Designing a nanobody against a Vibrio ezurae LprI-like protein

The target is the lysozyme inhibitor LprI-like N-terminal domain-containing protein from Vibrio ezurae.

Target sequence: MGMNDCYAKEYQSWDSELNRAYNALGGSNNEGLKIAQRDWIRFRDSQLNYLKAEFDNRQGTKWILEYDVLRNRLIKEQVERLQIIYHTDN

Starting nanobody, numbered sequentially along the chain: QVQLVETGGGLVQPGGSLRLSCTASGFTITFYAMTWYRQAPGKQRELVAVIDAIDGYTNYTDSVRGRFTISRDNTKNMVYLQMNSLKPEDTAVYYCNVGYNWSWGQGTQVTVSS

Here is the predicted structure of the unmutated complex.
């Protein structure tokens, strides 16, 4: 419970920052960014679906923590990627 | 904590219209597909409509296609289901959900009287 709560709170922070960074770069009015973000969403979902399918037969909570770690890493990496672009334009 | 709250249900005559709203908190809906489901008494929950992330491509179950419209407002973090030409078989509790979340809210009751 406590460890899952920590990952959920971390994810919420990255989720909020991803939305902010996306909109700061023009959001869906920036066609190239929209396409790139859509591709990232597909990549994110494929990675998480693969992990779930690979470990679905393994009982217990260990793979759930690995899932949460991957989910946070994927979103954090995308936030950082967009932040690089934003800071370069400054 | 992901939370999805459905509102807008009610009692309506056949042929009438209702607009359901889903307020999301704990995440931003922009980068997620959002879905409406419904569950009639004694039946399993069934998919009604889906709206894809970002671009908002939509798809519907056959029984509601042309009558229902799913939409999203990313700035308000809300999803809608406009239901027109309602029929008694549309009577159900309606739920919204996000693809990675397996928990369900209370839903909103739609009743179409014959």
């Amino acid at each position: 419970m406590g460890m899952n709560d920590c990952y959920a709170k971390e994810y919420q922070s990255w989720d909020s920052e991803l939305n902010r960074a996306y909109n700061a770069l023009g959001g869906s009015n920036n066609e190239g960014l929209k396409i790139a973000q859509r591709d990232w969403i597909r990549f994110r979902d494929s990675q998480l679906n693969y992990l779930k399918a690979e470990f679905d037969n393994r009982q217990g909570t260990k793979w759930i923590l690995e899932y949460d770690v991957l989910r946070n890493r994927l979103i954090k990496e995308q936030v950082e990627r967009l932040q690089i672009i934003y800071h370069t334009d400054n | 904590q992901v939370q999805l709250v459905e509102t807008g249900g009610g009692l309506v005559q056949p042929g009438g219209s209702l607009r359901l709203s889903c307020t999301a908190s704990g995440f931003t809906i922009t980068f997620y597909a959002m879905t409406w489901y419904r569950q009639a008494p004694g039946k399993q929950r069934e998919l009604v409509a889906v709206i894809d992330a970002i671009d908002g491509y939509t798809n519907y179950t056959d029984s509601v296609r042309g009558r229902f419209t799913i939409s999203r407002d990313n700035t308000k973090n809300m999803v809608y289901l406009q239901m027109n030409s309602l029929k008694p078989e549309d009577t159900a509790v309606y739920y919204c959900n996000v693809g990675y979340n397996w928990s369900w809210g209370q839903g909103t009751q739609v009743t179409v009287s014959s």

All structures and binding effects here are computed, and none was measured experimentally.

1. Problem: The starting nanobody is the current lead, and its CDR2 residue Tyr57 rests against target Arg38. What does aspartate in place of Tyr57 do? Solution: The edit is predicted to improve binding, and this mutant becomes the current lead. Asp57 makes no lasting target contact, so contacts do not explain the gain, though a negative charge may suit the nearby arginine.

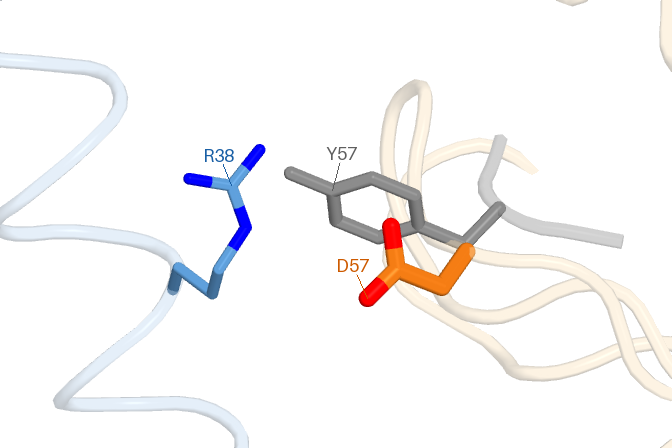
Aspartate in place of Tyr57 near target Arg38, with the old side chain gray, the new one orange and target residues blue. Dashes in these pictures mark polar contacts in a single prediction; the discussion ignores those that don't recur across predictions.

2. Problem: The binder's Trp102, in CDR3, lies against target Lys52 and Tyr67. How does phenylalanine in place of Trp102 fare? Solution: Predicted affinity is about the same, and the current lead stays. Phe102 has no consistent partner on the target, suggesting that the tryptophan's contacts contribute little here.

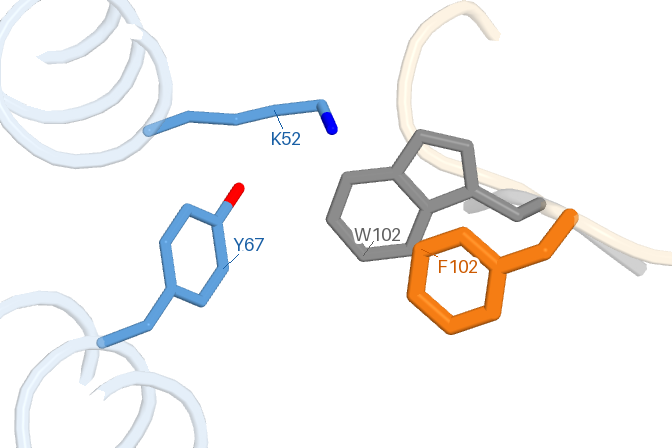
Phenylalanine in place of Trp102, with target Lys52 and Tyr67.

3. Problem: Binder Ile54, in CDR2, touches target Lys34, Gln37 and Ile41, while CDR3's Tyr100 touches target Asp45 and Leu48. What follows from histidine in place of Ile54 and methionine in place of Tyr100? Solution: Predicted affinity falls sharply, and both edits are dropped. No reliable complex emerges. A polar ring may suit isoleucine's site poorly, but either edit could be responsible.

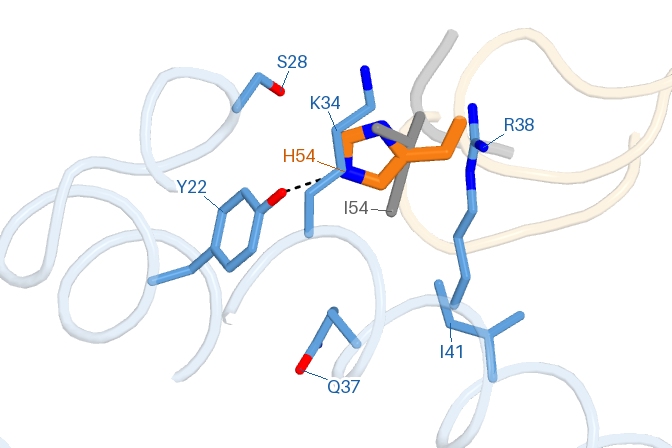
Histidine in place of Ile54, with target Lys34, Gln37, Arg38 and Ile41.

4. Problem: Binder Phe31, in CDR1, nestles among target Leu18, Asn19, Tyr22, Gln37 and Ile41, and its backbone hydrogen-bonds to target Arg44. Ile54 shares the Gln37 and Ile41 contacts. What about leucine in place of Phe31 and leucine in place of Ile54? Solution: This is a far poorer predicted binder and is discarded. Its placement on the target is uncertain. Both edits keep nonpolar side chains, so shape probably matters at one or both positions.

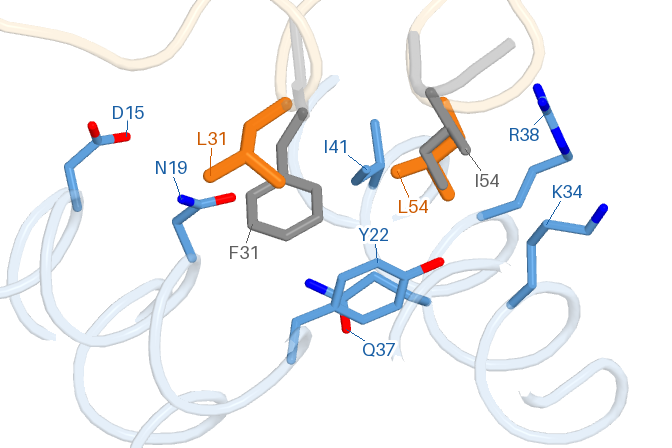
Leucine in place of both Phe31 and Ile54, with target Asn19, Tyr22, Lys34, Gln37 and Ile41.

5. Problem: Next to Phe31 and its pocket, binder Tyr32 hydrogen-bonds to target Tyr11 and leans on both it and Arg44. What happens with leucine in place of Phe31 and phenylalanine in place of Tyr32? Solution: The pair is predicted to impair binding severely and is not kept. No dependable binding arrangement is found. Losing the ring at 31, the hydroxyl at 32, or both could explain this.

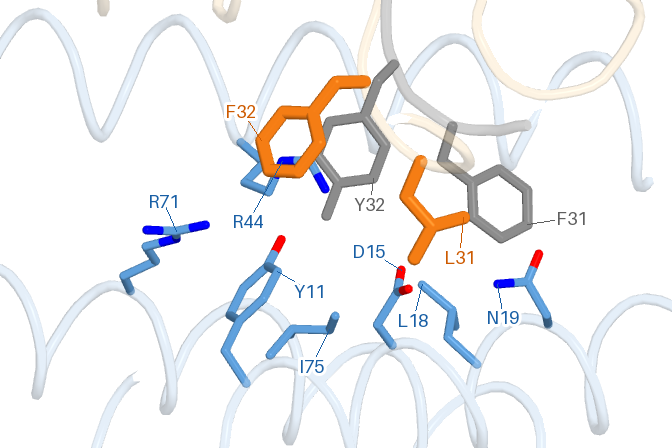
Leucine in place of Phe31 and phenylalanine in place of Tyr32, with target Tyr11, Leu18, Asn19 and Arg44.

6. Problem: In CDR1, Thr28 hydrogen-bonds to target Asp15 through backbone and side chain and touches target Asn19, which Thr30 only grazes. How do asparagine in place of Thr28 and isoleucine in place of Thr30 fare? Solution: Predicted affinity rises, and both enter the current lead. Asn28 keeps the old contacts and adds a hydrogen bond to Asn19, while Ile30 brushes target Asn19, Tyr22 and Ser28. The backbone of binder Gln1 also bonds to target Gln12. The amide plausibly suits this polar patch, but the edits' contributions are not separated.

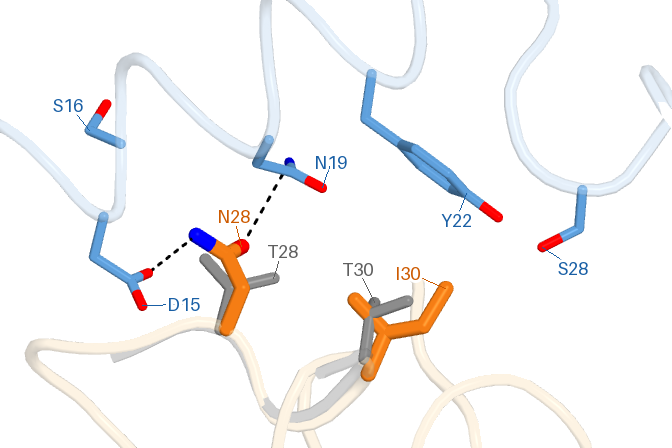
Asparagine in place of Thr28 and isoleucine in place of Thr30, with target Asp15, Asn19, Tyr22 and Ser28.

7. Problem: Binder Tyr100 now touches and hydrogen-bonds to target Asp45. What does phenylalanine in place of Tyr100 do? Solution: Predicted binding is essentially unchanged, so tyrosine stays. Phe100 lies against target Arg71, binder Trp102 shifts from Arg71 to target Trp63 and Tyr67, and binder Asp55 stops packing against target Arg38. Gains and losses may cancel.

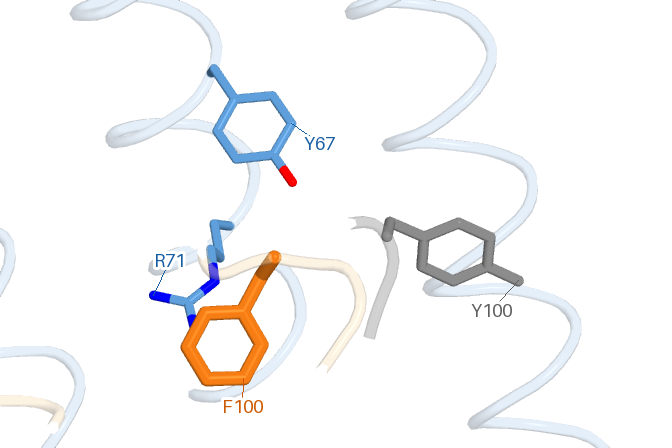
Phenylalanine in place of Tyr100, with the old binder laid onto the new pose, near target Tyr67 and Arg71.

8. Problem: With binder Phe31 in its pocket and Tyr100 bonded to target Asp45, what comes of leucine in place of Phe31 and threonine in place of Tyr100? Solution: Predicted affinity falls steeply, and neither edit is kept. The complex cannot be modelled with confidence. Every mutant with Leu31 has fared this way, suggesting that leucine underfills the pocket, although it is never tested alone.

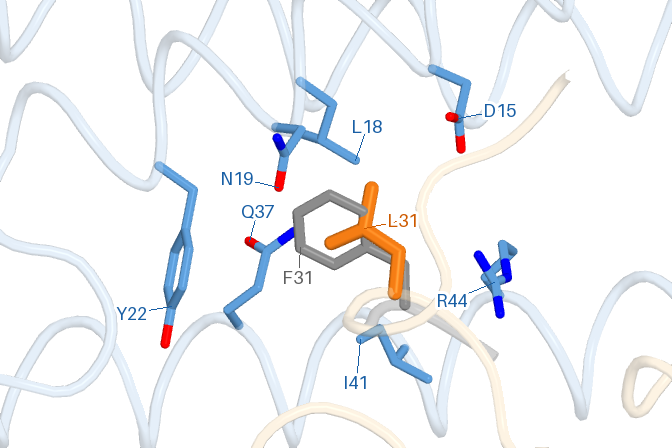
Leucine in place of Phe31, with target Leu18, Asn19, Tyr22, Gln37, Ile41 and Arg44.

9. Problem: Binder Phe27, in CDR1, just reaches target Asp15, and Trp102 rests on target Arg71. What about leucine in place of Phe27 and phenylalanine in place of Trp102? Solution: This better predicted binder becomes the current lead. Leu27 settles against target Tyr11 and Asp15, while Phe102 skims target Lys52 and Arg71. Phe102 alone was neutral in an earlier lead, so a closer fit by leucine is the likelier explanation.

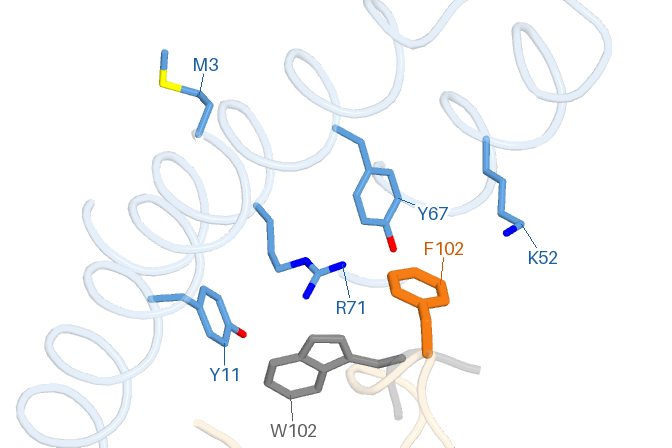
Phenylalanine in place of Trp102, with target Tyr11, Lys52, Tyr67 and Arg71.

10. Problem: Binder Leu27 sits against target Tyr11 and Asp15, and Phe102 lightly touches target Lys52 and Arg71. What follows from phenylalanine in place of Leu27 and tyrosine in place of Phe102? Solution: The edits are predicted to impair binding and are dropped. Phe27 only grazes Asp15, and Tyr102 holds no regular contact. This fits a preference for leucine at 27, though the tyrosine may also cost something.

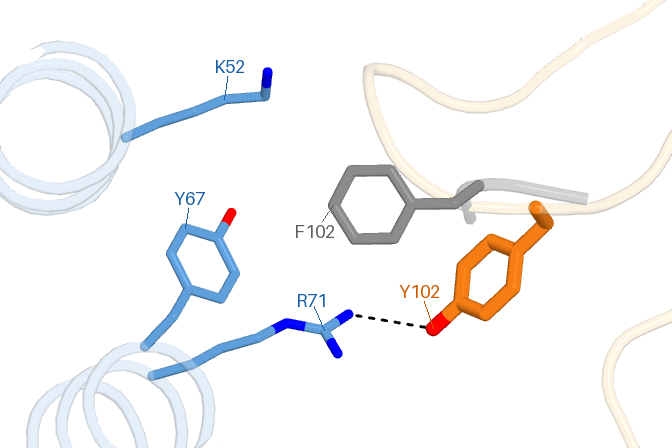
Tyrosine in place of Phe102, with target Lys52, Tyr67 and Arg71.

11. Problem: Binder Asn28 hydrogen-bonds to target Asp15 and Asn19. How does isoleucine in place of Asn28 fare? Solution: Predicted affinity falls greatly, and asparagine stays. Ile28 keeps the backbone bond to Asp15 and touches target Asp15, Ser16 and Asn19, but its side chain cannot hydrogen-bond. Binder Tyr32 now touches and bonds to Asp15, while Leu27 loses it. Covering polar groups with hydrocarbon is the likely cost.

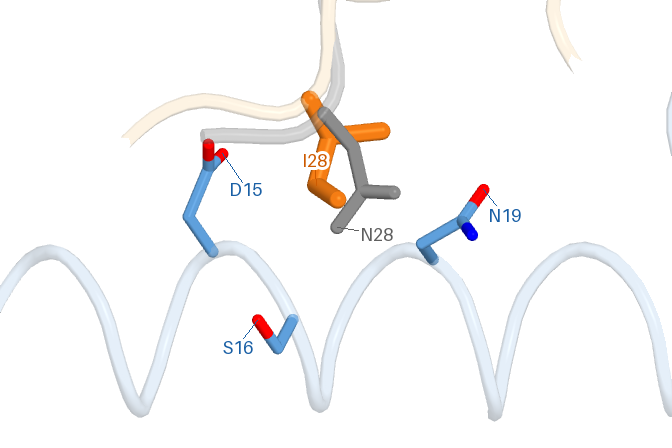
Isoleucine in place of Asn28, with target Asp15, Ser16 and Asn19.

12. Problem: Binder Asn28 bonds to target Asp15 and Asn19, while Tyr32 bonds to target Tyr11 and lies along Arg44. What about methionine in place of Asn28 and asparagine in place of Tyr32? Solution: The mutant is a poorer predicted binder and is set aside. Met28 touches the same partners but retains only the backbone bond, and Leu27 loses Asp15. Asn32 hydrogen-bonds to Arg44 but gives up Tyr11. Losses at either position could account for the result.

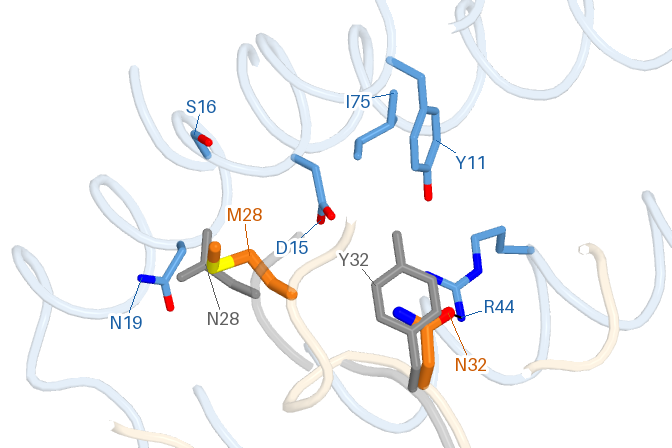
Methionine in place of Asn28 and asparagine in place of Tyr32, with target Tyr11, Asp15, Asn19 and Arg44.

13. Problem: Binder Asn28 still bonds to target Asp15 and Asn19. What does the smaller valine in place of Asn28 do? Solution: It is predicted to impair binding greatly, so the current lead stands. Val28 touches both residues but bonds only through its backbone. Leu27 again loses Asp15, while Phe102 gains contact with target Lys52. Missing side-chain hydrogen bonds seem to matter more than size.

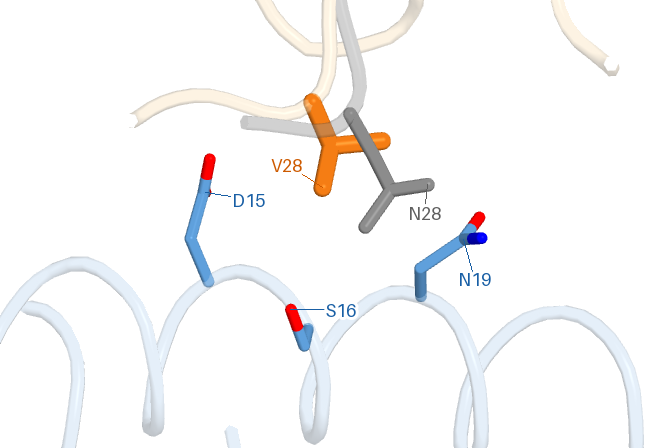
Valine in place of Asn28, with target Asp15, Ser16 and Asn19.

14. Problem: Binder Gly56, in CDR2, makes glancing contact with target Arg38. What happens with glutamine in place of Gly56? Solution: Predicted affinity falls, and glycine is retained. Gln56 finds no stable partner, binder Asp55 loses its salt bridge to target Lys34, and Asn28 loses its bond to target Asn19. Glycine may permit a backbone turn that positions Asp55.

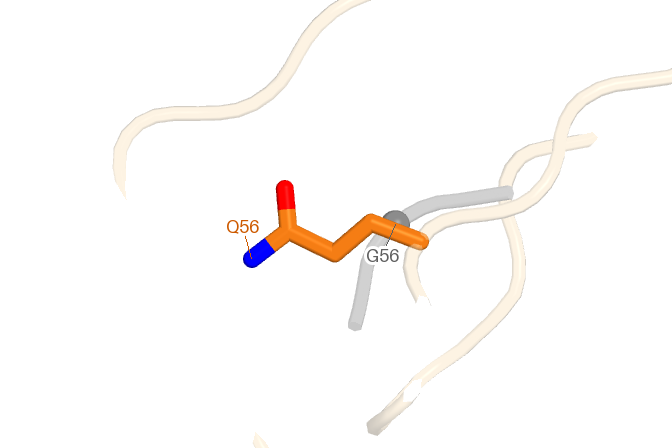
Glutamine in place of Gly56, with no target residue close enough to draw.

15. Problem: Binder Tyr100 now rests against target Tyr11 and Arg71. How does asparagine in place of Tyr100 fare? Solution: The edit is predicted to improve binding and joins the current lead. Asn100 hydrogen-bonds to target Arg44 and Asp45, touches Leu48, and makes backbone bonds with Tyr67 and Arg71. Binder Phe102 picks up Tyr11. A compact amide that both donates and accepts hydrogen bonds probably suits these opposite charges better than a ring.

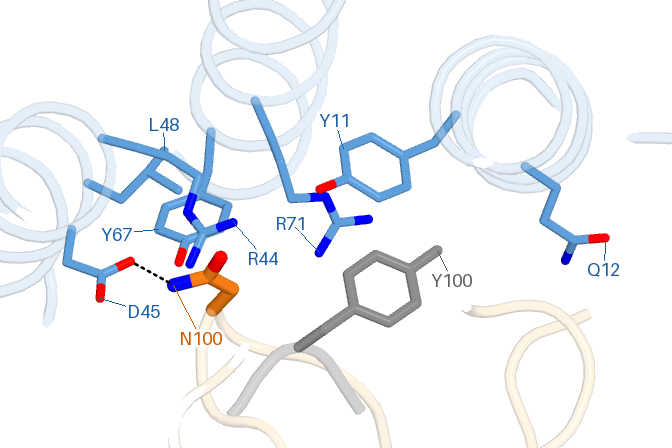
Asparagine in place of Tyr100, with target Tyr11, Arg44, Asp45, Leu48, Tyr67 and Arg71.

16. Problem: Binder Asn28 now bonds to target Asp15 and simply touches Asn19. What does threonine in place of Asn28 do? Solution: This poorer predicted binder is not kept. Thr28 makes the same contacts, so they do not explain the decline. Elsewhere, Asp55 loses its salt bridge to target Lys34, and Asn100 loses target Arg44 and Leu48, perhaps because the binder sits slightly differently.

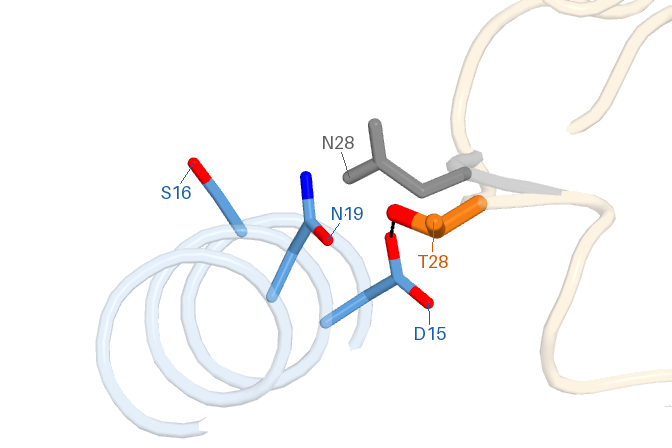
Threonine in place of Asn28, with target Asp15, Ser16 and Asn19.

17. Problem: Binder Gly26, in CDR1, brushes target Gln12, and Phe31 occupies its pocket. What about asparagine in place of Gly26 and tryptophan in place of Phe31? Solution: Predicted affinity falls markedly, and both are dropped. Asn26 lies against Gln12, Trp31 keeps phenylalanine's contacts, and Asn28 packs closer to target Asp15. However, Tyr32 stops packing against target Tyr11, and Asn100 loses its bonds to target Arg44 and Asp45. The larger ring or the loss of glycine may displace the loops.

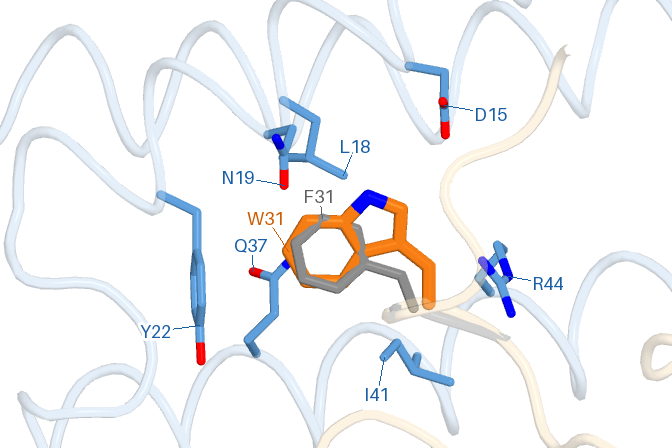
Tryptophan in place of Phe31, with target Leu18, Asn19, Tyr22, Gln37, Ile41 and Arg44.

18. Problem: Binder Ile54 fits against target Lys34, Gln37, Arg38 and Ile41, and Phe102 against target Tyr11 and Arg71. What follows from tryptophan in place of Ile54 and glutamate in place of Phe102? Solution: The mutant is a much poorer predicted binder and is discarded. No trustworthy complex is obtained. Crowding at 54 or losing the ring at 102 could be the cause.

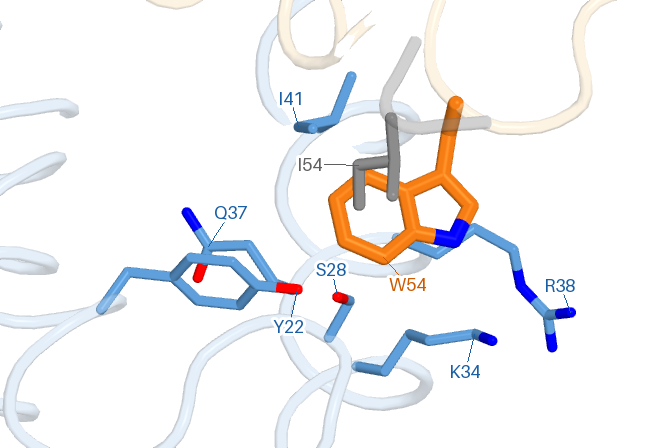
Tryptophan in place of Ile54, with target Lys34, Gln37, Arg38 and Ile41.

The best design is mutant 15, which carries Leu27, Asn28, Ile30, Asp57, Asn100 and Phe102. It is a far better predicted binder than the starting nanobody, and its interface is modelled with confidence.

Final sequence: QVQLVETGGGLVQPGGSLRLSCTASGLNIIFYAMTWYRQAPGKQRELVAVIDAIDGDTNYTDSVRGRFTISRDNTKNMVYLQMNSLKPEDTAVYYCNVGNNFSWGQGTQVTVSS

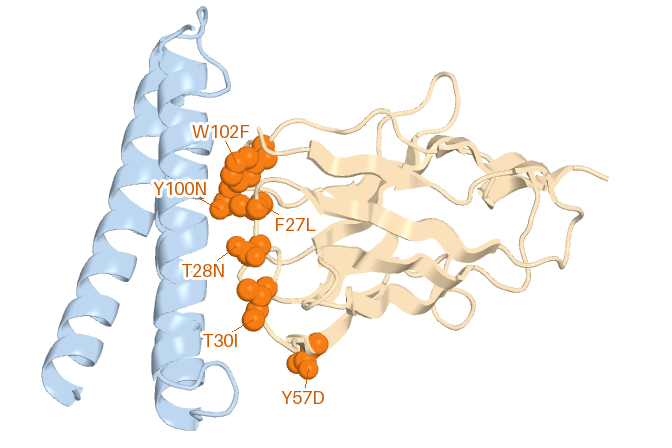
The final complex, with the target pale blue, the binder pale orange and side chains that differ from the start as orange spheres.

On this largely helical target surface, the predictions favor close-fitting nonpolar side chains flanked by hydrogen-bonding ones. In CDR1, that means Phe31 in the pocket around target Leu18, Tyr22 and Ile41, Leu27 and Tyr32 against target Tyr11, and Asn28 at target Asp15 and Asn19. In CDR2, it means Ile54 against target Gln37 and Ile41, Asp55 paired with target Lys34 and Arg38, glycine at 56 and aspartate at 57. In CDR3, it means Asn100 bonding to target Arg44 and Asp45, Asn101 against target Tyr67, and Phe102 against target Tyr11 and Arg71.

The predictions most clearly disfavor nonpolar side chains at binder position 28. They also argue against replacing Phe31, Tyr32 or Ile54, although those positions were only ever changed alongside another edit.